Researcher: The target is an SRPBCC domain-containing protein from Chitinophagaceae, or possibly one domain of it: MDTLKFSIHIDAPRARVWESLWSDAGYRYWTAAFMEGSYAETDWQEGGPIRFLSPGGNGMYSTIETLTPNERMVFLHHGEVKGGIAQPPAPWAGARERYSLHDEGGGTRVQAELDANEELAGYFNSTFPKAMERLRDYAEGAVVAG

The starting design is this 71-residue minibinder: SPLNLTPEEREALREQLQEFEEAAAALIEEIENFGDDEESREKLLVAASNFFFADMRLIMLIMYLIRKHRQ

This is the structural model for those sequences.
Amino acid sequence: MDTLKFSIHIDAPRARVWESLWSDAGYRYWTAAFMEGSYAETDWQEGGPIRFLSPGGNGMYSTIETLTPNERMVFLHHGEVKGGIAQPPAPWAGARERYSLHDEGGGTRVQAELDANEELAGYFNSTFPKAMERLRDYAEGAVVAG
Amino acid sequence: SPLNLTPEEREALREQLQEFEEAAAALIEEIENFGDDEESREKLLVAASNFFFADMRLIMLIMYLIRKHRQ
Repeated sequence: MDTLKFSIHIDAPRARVWESLWSDAGYRYWTAAFMEGSYAETDWQEGGPIRFLSPGGNGMYSTIETLTPNERMVFLHHGEVKGGIAQPPAPWAGARERYSLHDEGGGTRVQAELDANEELAGYFNSTFPKAMERLRDYAEGAVVAG
Repeated sequence: SPLNLTPEEREALREQLQEFEEAAAALIEEIENFGDDEESREKLLVAASNFFFADMRLIMLIMYLIRKHRQ
């Protein structure tokens, strides 16, 4: 299992970028690059549960390991959710997904790090940058609410 | 067989292939029945999601078996 790294500069303050990442509307927007209809179910509590879901209740269940507002988010992944039902812990249980925000030139540098097996690296390397571009568009106000 | 799979590995692969086939058939059906209404769009998205995850599980299993038996 290797750690994949992604980075983007966003011309917005960290608080706006943080909201864009983790609010319901923001999360749905940038993760649509992976799957239209993606959403998260959680109370956003450090040490608490989170499910990353898509239509049909498919996705992952995890723990929020670190939550430092406007600075850092770390998810500890456990297993799949299949049709709304949490499956036994996966072979990749213990994989982490990390986000860090840093001030950069009046805006924000977002750094994302994802533990992934080799089988998924190609998918994430091709798709995660597209998701980050959507995040930037949303955070910078290019997305107009209907 | 080139991979020299155990009976357990062969069965796991057969089960995952069946799950993939069922998800593909369900997706094809929803595409064929697609209407311009909210229910049809929701069913299509569910079928697409089910297919996506079945495909990912099949790919991961195949790549795992290839790697395990490469040596």

How does it sit?

Modeller: Its second helix lies across the target, from the loop around Pro55 and Asn58 to a helical patch around Glu119 and Leu120. Its first helix adds a salt bridge from Glu19 to target Lys82. All structures and binding effects here are computed, and none has been checked by experiment.

Researcher: The first trial is Ser49→Gly + Asn50→Asp + Tyr64→Phe + Arg67→His. What do those binder residues touch?

Modeller: Ser49 and Asn50 hydrogen-bond to target Asn58, and Ser49 also to the Pro55 backbone. Tyr64 grazes Glu119, while Arg67 forms salt bridges with Glu118 and Glu119. The set is predicted to diminish binding sharply, leaving no reliable pose. Losing the serine hydroxyl and the arginine charge may remove anchors at both ends.

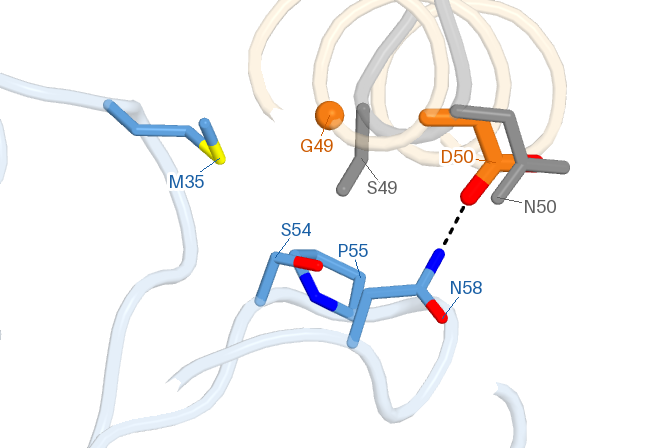
Ser49→Gly and Asn50→Asp near target Pro55 and Asn58, with old side chains gray, new ones orange and target residues blue. Only one of the repeated predictions is pictured each time, with dashes for its possible hydrogen bonds; the text counts only contacts that most of the models share.

Researcher: What about Glu19→Gln + Phe53→Thr + Arg67→Asn?

Modeller: Glu19 and Arg67 supply salt bridges, and Phe53 rests on target Asn58 and Gly59. Together these mutations are predicted to diminish binding greatly, and the binder's placement becomes uncertain. Neutral amides cannot form ion pairs, and threonine probably covers too little of the loop.

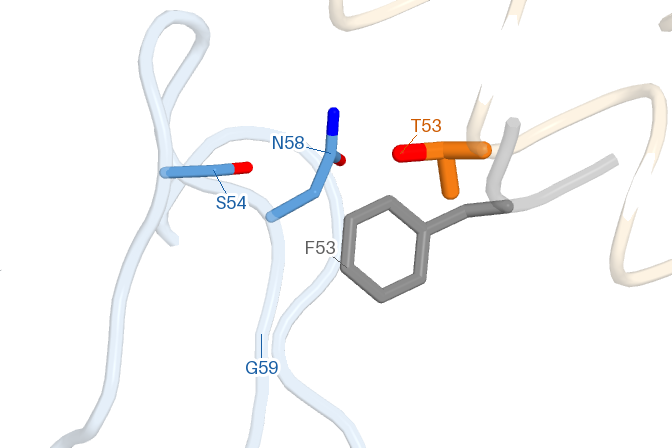
Phe53→Thr beside target Ser54, Asn58 and Gly59.

Researcher: And Glu19→Ala + Phe53→Gln + Met63→Phe + Arg67→Ile?

Modeller: That takes the same three positions plus Met63, which lies against target Glu119. Again the set is predicted to diminish binding severely, with no dependable pose. The same charges and aromatic ring disappear, which may explain the similar result.

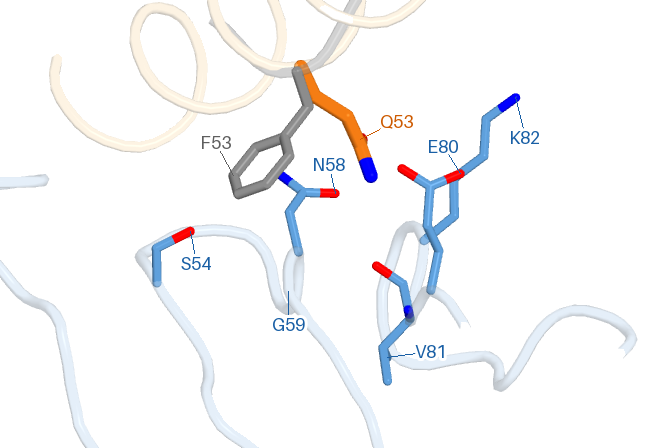
Phe53→Gln overlaid on the earlier design's pose, near target Asn58, Gly59 and Lys82.

Researcher: How does Leu45→Ser + Val46→Ala + Phe53→Trp + Tyr64→Ile fare?

Modeller: Leu45 and Val46 flank target Pro55, also touching Glu36 and Gly56 respectively. Phe53 covers Asn58 and Gly59, and Tyr64 skims Glu119. This trial is predicted to diminish binding. Trp53 keeps the packing and adds a hydrogen bond to Ser54, and Ile64 meets Glu119. However, Ser45 loses Glu36, Ala46 hardly reaches the loop, and the Ser49 bond to Asn58 and Phe52 contact with Tyr123 vanish. Smaller side chains probably loosen the grip around the proline.

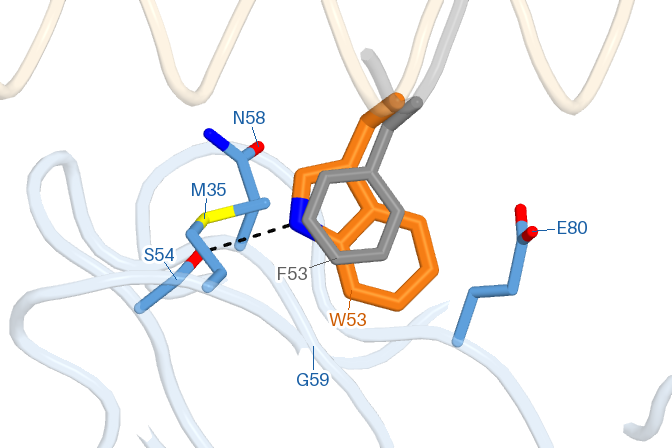
Phe53→Trp with target Ser54, Asn58 and Gly59.

Researcher: Next is Ser49→Asn + Met56→Gln + Tyr64→Phe.

Modeller: Ser49 bonds to the target's Pro55 loop, Met56 leans on Leu120, and Tyr64 brushes Glu119. The combination is predicted to diminish binding steeply, and no convincing complex emerges. Asparagine may not reproduce serine's short hydrogen bonds, and glutamine is a polar partner for leucine.

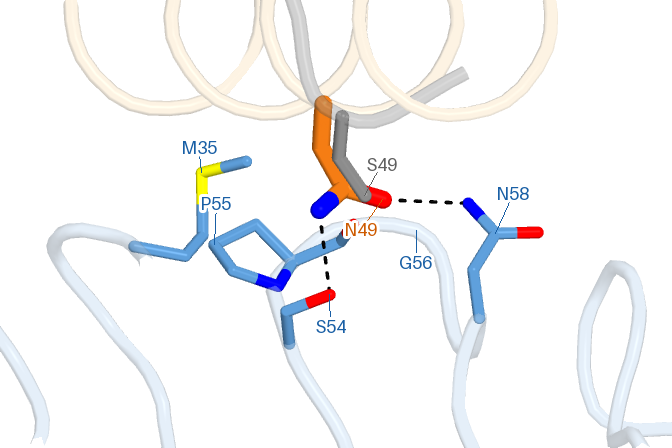
Ser49→Asn near target Ser54, Pro55 and Asn58.

Researcher: What happens with Asp55→Lys + Met63→Phe + Tyr64→Arg?

Modeller: Binder Asp55 has no stable partner, Met63 sits on target Glu119, and Tyr64 only grazes it. This set is predicted to boost binding and becomes the current lead. Phe63 keeps the Glu119 contact, Arg64 lightly touches Pro91, Lys55 stays free, and Met56 gains Tyr123. Added positive charge may suit this glutamate-rich surface, though no single mutation can take the credit.

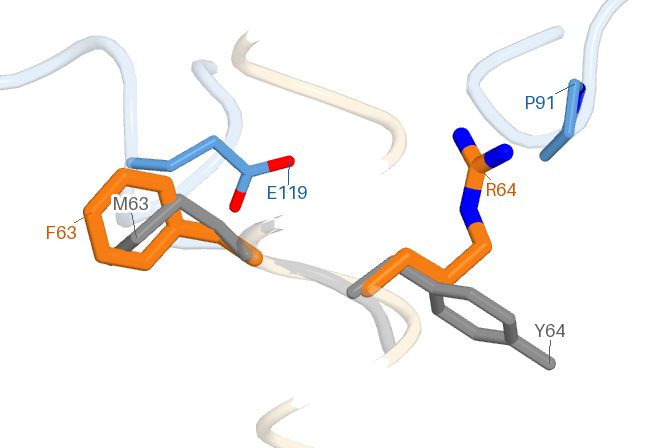
Met63→Phe and Tyr64→Arg near target Pro91 and Glu119.

Researcher: On that lead, what about Leu45→Ala + Ser49→Pro + Phe63→Trp + Arg67→Met?

Modeller: Leu45 touches target Glu36 and Pro55, and Ser49 now bonds to Ser54 as well as Pro55 and Asn58. Phe63 and Arg67 both engage Glu119. These mutations are predicted to diminish binding heavily, with no trustworthy pose. Proline lacks the hydroxyl and may distort the helix, while methionine cannot keep the salt bridge.

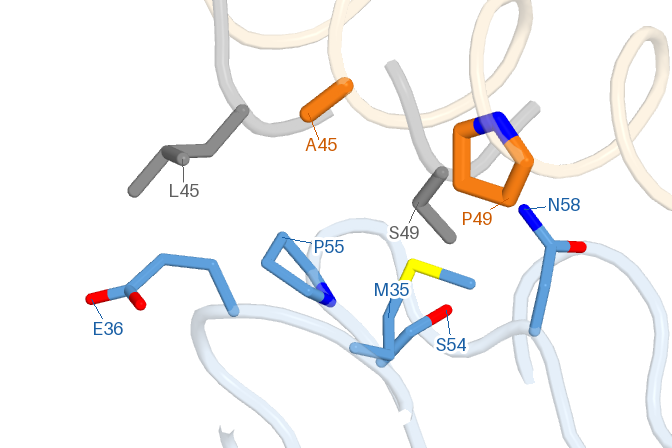
Ser49→Pro and Leu45→Ala near target Glu36, Pro55 and Asn58.

Researcher: And Arg41→Met + Phe52→Tyr + Arg57→Leu + Phe63→Lys?

Modeller: Arg41 pairs with target Glu36, and Arg57 with Glu80, close to Lys82. Phe52 nestles against Met35 and Tyr123, and Phe63 against Glu119. The changes are predicted to diminish binding drastically, leaving the pose unresolved. Two salt bridges become impossible, and tyrosine's hydroxyl may fit poorly in a hydrophobic spot.

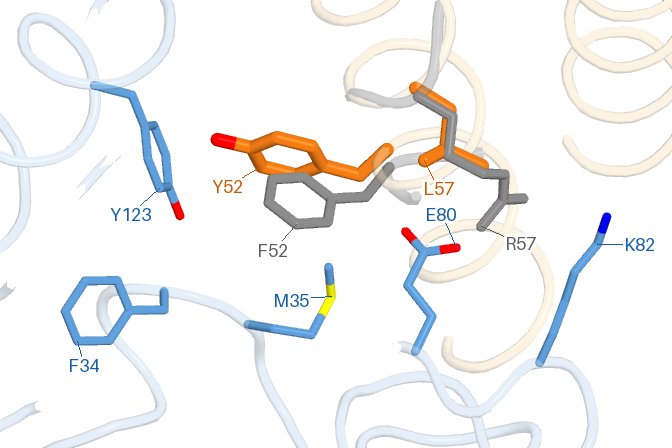
Phe52→Tyr and Arg57→Leu overlaid on the earlier design's pose, with target Met35, Glu80, Lys82 and Tyr123.

Researcher: How about Phe34→Tyr + Asp37→Ser + Arg41→His + Glu42→Lys?

Modeller: The first two sit in a binder loop without lasting target contacts. Arg41 pairs with target Glu36, and Glu42 skims Pro55. The trial is predicted to boost binding, so all four carry into the current lead. His41 hydrogen-bonds to Glu36, Ile59 gains contact with Glu119, and the other three new residues have no steady partner. Removing two acids may ease repulsion, but the contacts alone do not explain the gain.

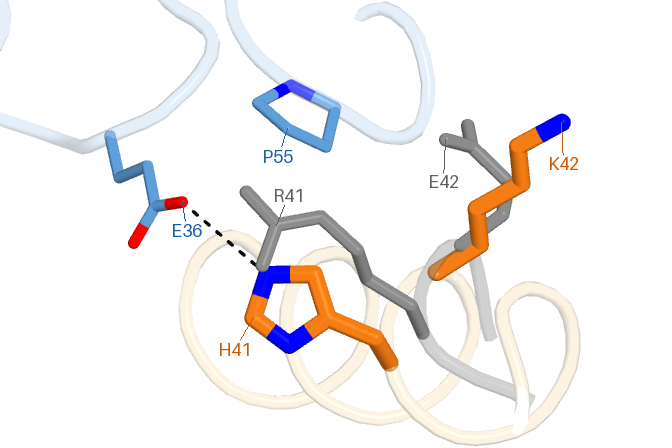
Arg41→His and Glu42→Lys near target Glu36 and Pro55.

Researcher: What does Glu19→Asn + Val46→Pro + Met56→Val do?

Modeller: Glu19 pairs with target Lys82, Val46 lies on Pro55 and Gly56, and Met56 reaches Leu120. Replacing them is predicted to diminish binding sharply, and no firm placement remains. Proline could bend the helix, while the shorter asparagine and valine may fall short of their partners.

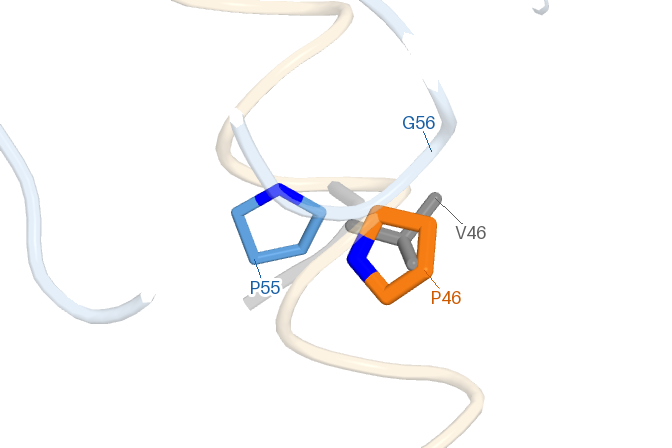
Val46→Pro beside target Pro55 and Gly56.

Researcher: Then Val46→Met + Phe53→Leu + Arg64→Trp + Arg67→Ala?

Modeller: Val46 and Phe53 cover the target loop from Pro55 to Gly59, Arg64 brushes Pro91, and Arg67 pairs with Glu119. This set is predicted to diminish binding greatly, without a credible pose. Hydrophobicity alone may not replace shape along the loop, and two positive charges are gone too.

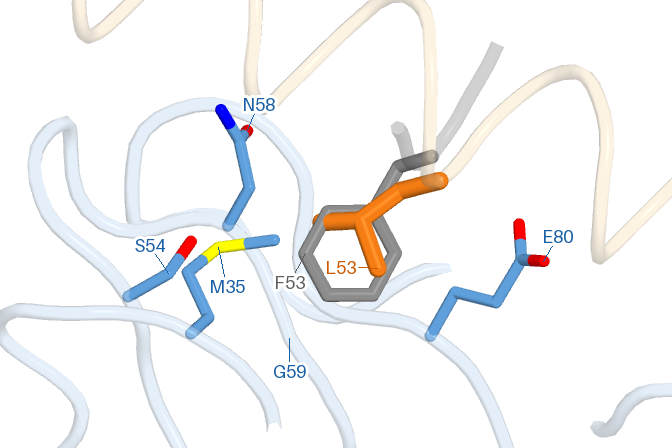
Phe53→Leu near target Met35, Asn58 and Gly59.

Researcher: What of Lys42→Glu + Leu45→Gln + Val46→Glu + Arg57→Ser?

Modeller: Lys42 has no regular partner, Leu45 and Val46 flank target Pro55, and Arg57 pairs with Glu80. Here the mutations are predicted to diminish binding severely, and the docking is uncertain. Polar groups around the proline, extra negative charge and a lost salt bridge could all contribute.

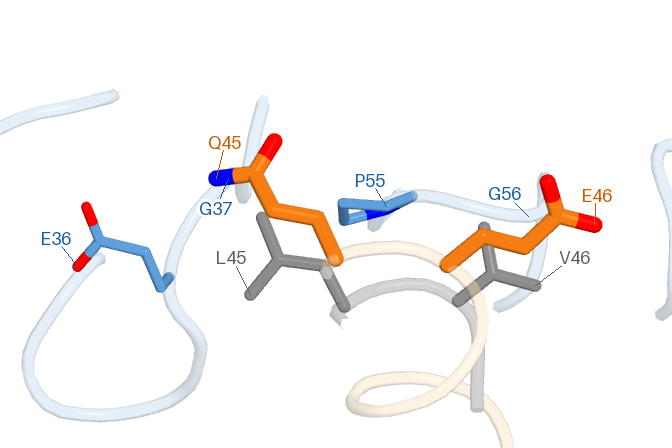
Leu45→Gln and Val46→Glu near target Glu36, Pro55 and Gly56.

Researcher: And Ser1→Asn + Gln16→Asn + Ala48→Lys + Phe51→His?

Modeller: None of those binder residues touches the target consistently. The group is predicted to boost binding and is kept as the current lead. Lys48 just grazes target Met35, and the others remain out of contact, so the interface offers little explanation. Overall charge or the binder's own folding might matter.

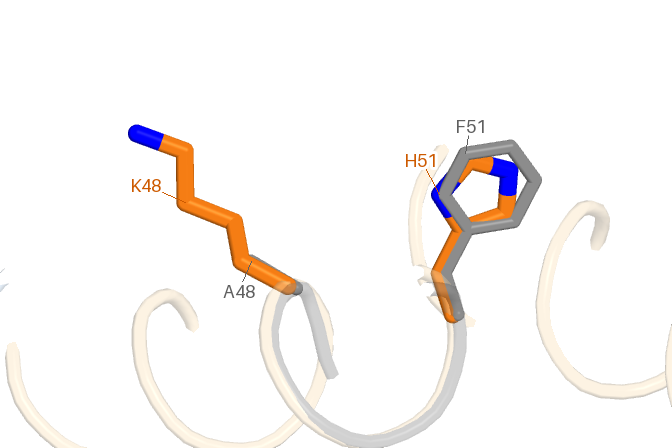
Ala48→Lys and Phe51→His, with no target residue near enough to be drawn.

Researcher: How does His41→Lys + Arg57→Glu + Arg64→Phe + Arg67→His compare?

Modeller: His41 bonds to target Glu36, Arg57 pairs with Glu80, Arg64 now rests on Pro91, and Arg67 pairs with Glu119. The trial is predicted to diminish binding by a wide margin. Glu57 forms a salt bridge with Lys82 but sits near the like-charged Glu80, and Glu19 loses its own bridge to Lys82. Lys41 and Phe64 find no steady partner, His67 scarcely reaches Glu118 and Glu119, and Ile59 leaves Glu119. The new ion pair and added Ser49 packing on Pro55 apparently cannot offset those losses.

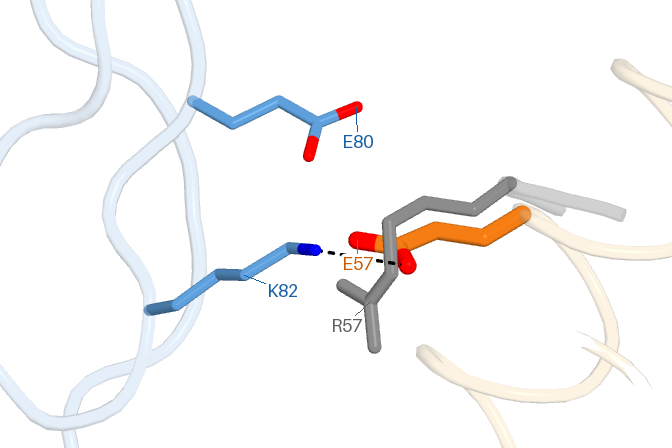
Arg57→Glu with target Glu80 and Lys82.

Researcher: What about Leu45→Ile + Ser49→Trp + Arg57→Met + Ile59→Tyr?

Modeller: Leu45 and Ser49 hold the target's Pro55 loop, Arg57 pairs with Glu80, and Ile59 touches Glu119. This combination is predicted to diminish binding drastically, yielding no reliable arrangement. Tryptophan probably cannot mimic serine's close hydrogen bonding, and methionine offers Glu80 no charge.

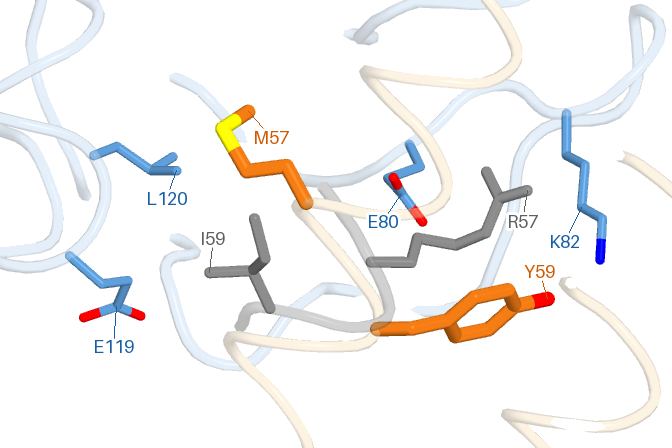
Arg57→Met and Ile59→Tyr overlaid on the earlier design's pose, near target Glu80, Lys82, Glu119 and Leu120.

Researcher: And Leu45→Ala + Phe53→Met + Phe63→Tyr?

Modeller: Leu45 touches target Glu36 and Pro55, Phe53 covers Asn58 and Gly59, and Phe63 lies on Glu119. The three are predicted to diminish binding strongly. Ala45 keeps only Pro55, Met53 shifts to Met35, and Tyr63 stays on Glu119. Ser49 gains packing on Pro55 but loses its Asn58 bond, while His41 loses Glu36 and Arg57 loses Lys82. Less coverage of the loop may unsettle the neighboring contacts.

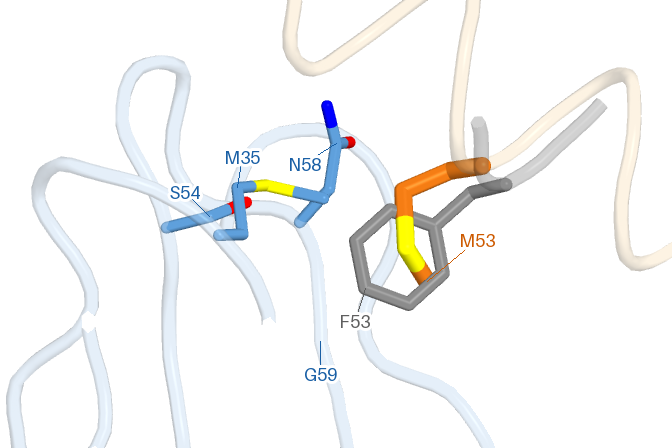
Phe53→Met near target Met35, Asn58 and Gly59.

Researcher: Which design comes out best overall?

Modeller: The current lead, which combines the three retained sets and is predicted to bind far better than the start, with a confidently modelled interface: NPLNLTPEEREALRENLQEFEEAAAALIEEIENYGDSEESHKKLLVAKSNHFFAKMRLIMLIFRLIRKHRQ

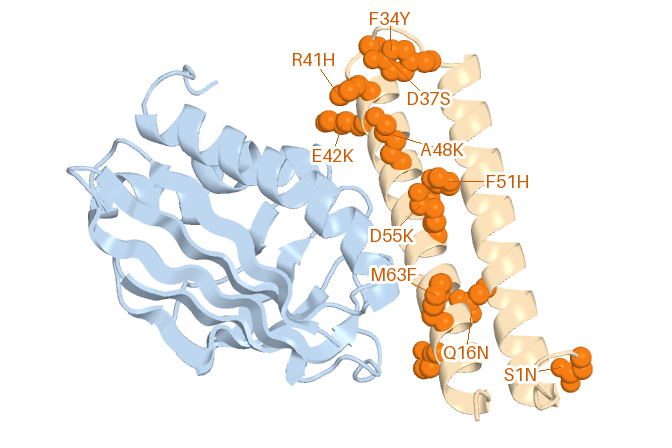
The final complex, with the target pale blue, the binder pale orange and side chains that differ from the start as orange spheres.

Researcher: So what does this target want from a binder?

Modeller: The predictions favor hydrophobic Leu45 and Val46 around target Pro55, small polar Ser49 and Asn50 bonding to Asn58, and aromatic Phe53 over Asn58 and Gly59. Phe52 covers Met35 and Tyr123, while Ile59, Met60 and Phe63 supply nonpolar packing around Glu119 and Leu120, and Arg64 rests on Pro91.

They also favor complementary polar partners: binder Glu19 for target Lys82, His41 for Glu36, Arg57 for Glu80 and Arg67 for Glu119. The predicted gains come from sets that change mostly peripheral positions and make the binder less negative.

They argue against prolines in the binding helix, smaller or polar residues at binder positions 45 and 46, replacing Ser49 or Phe53, and removing the charges at 19, 57 and 67. Because every trial combines mutations, each individual preference remains an inference.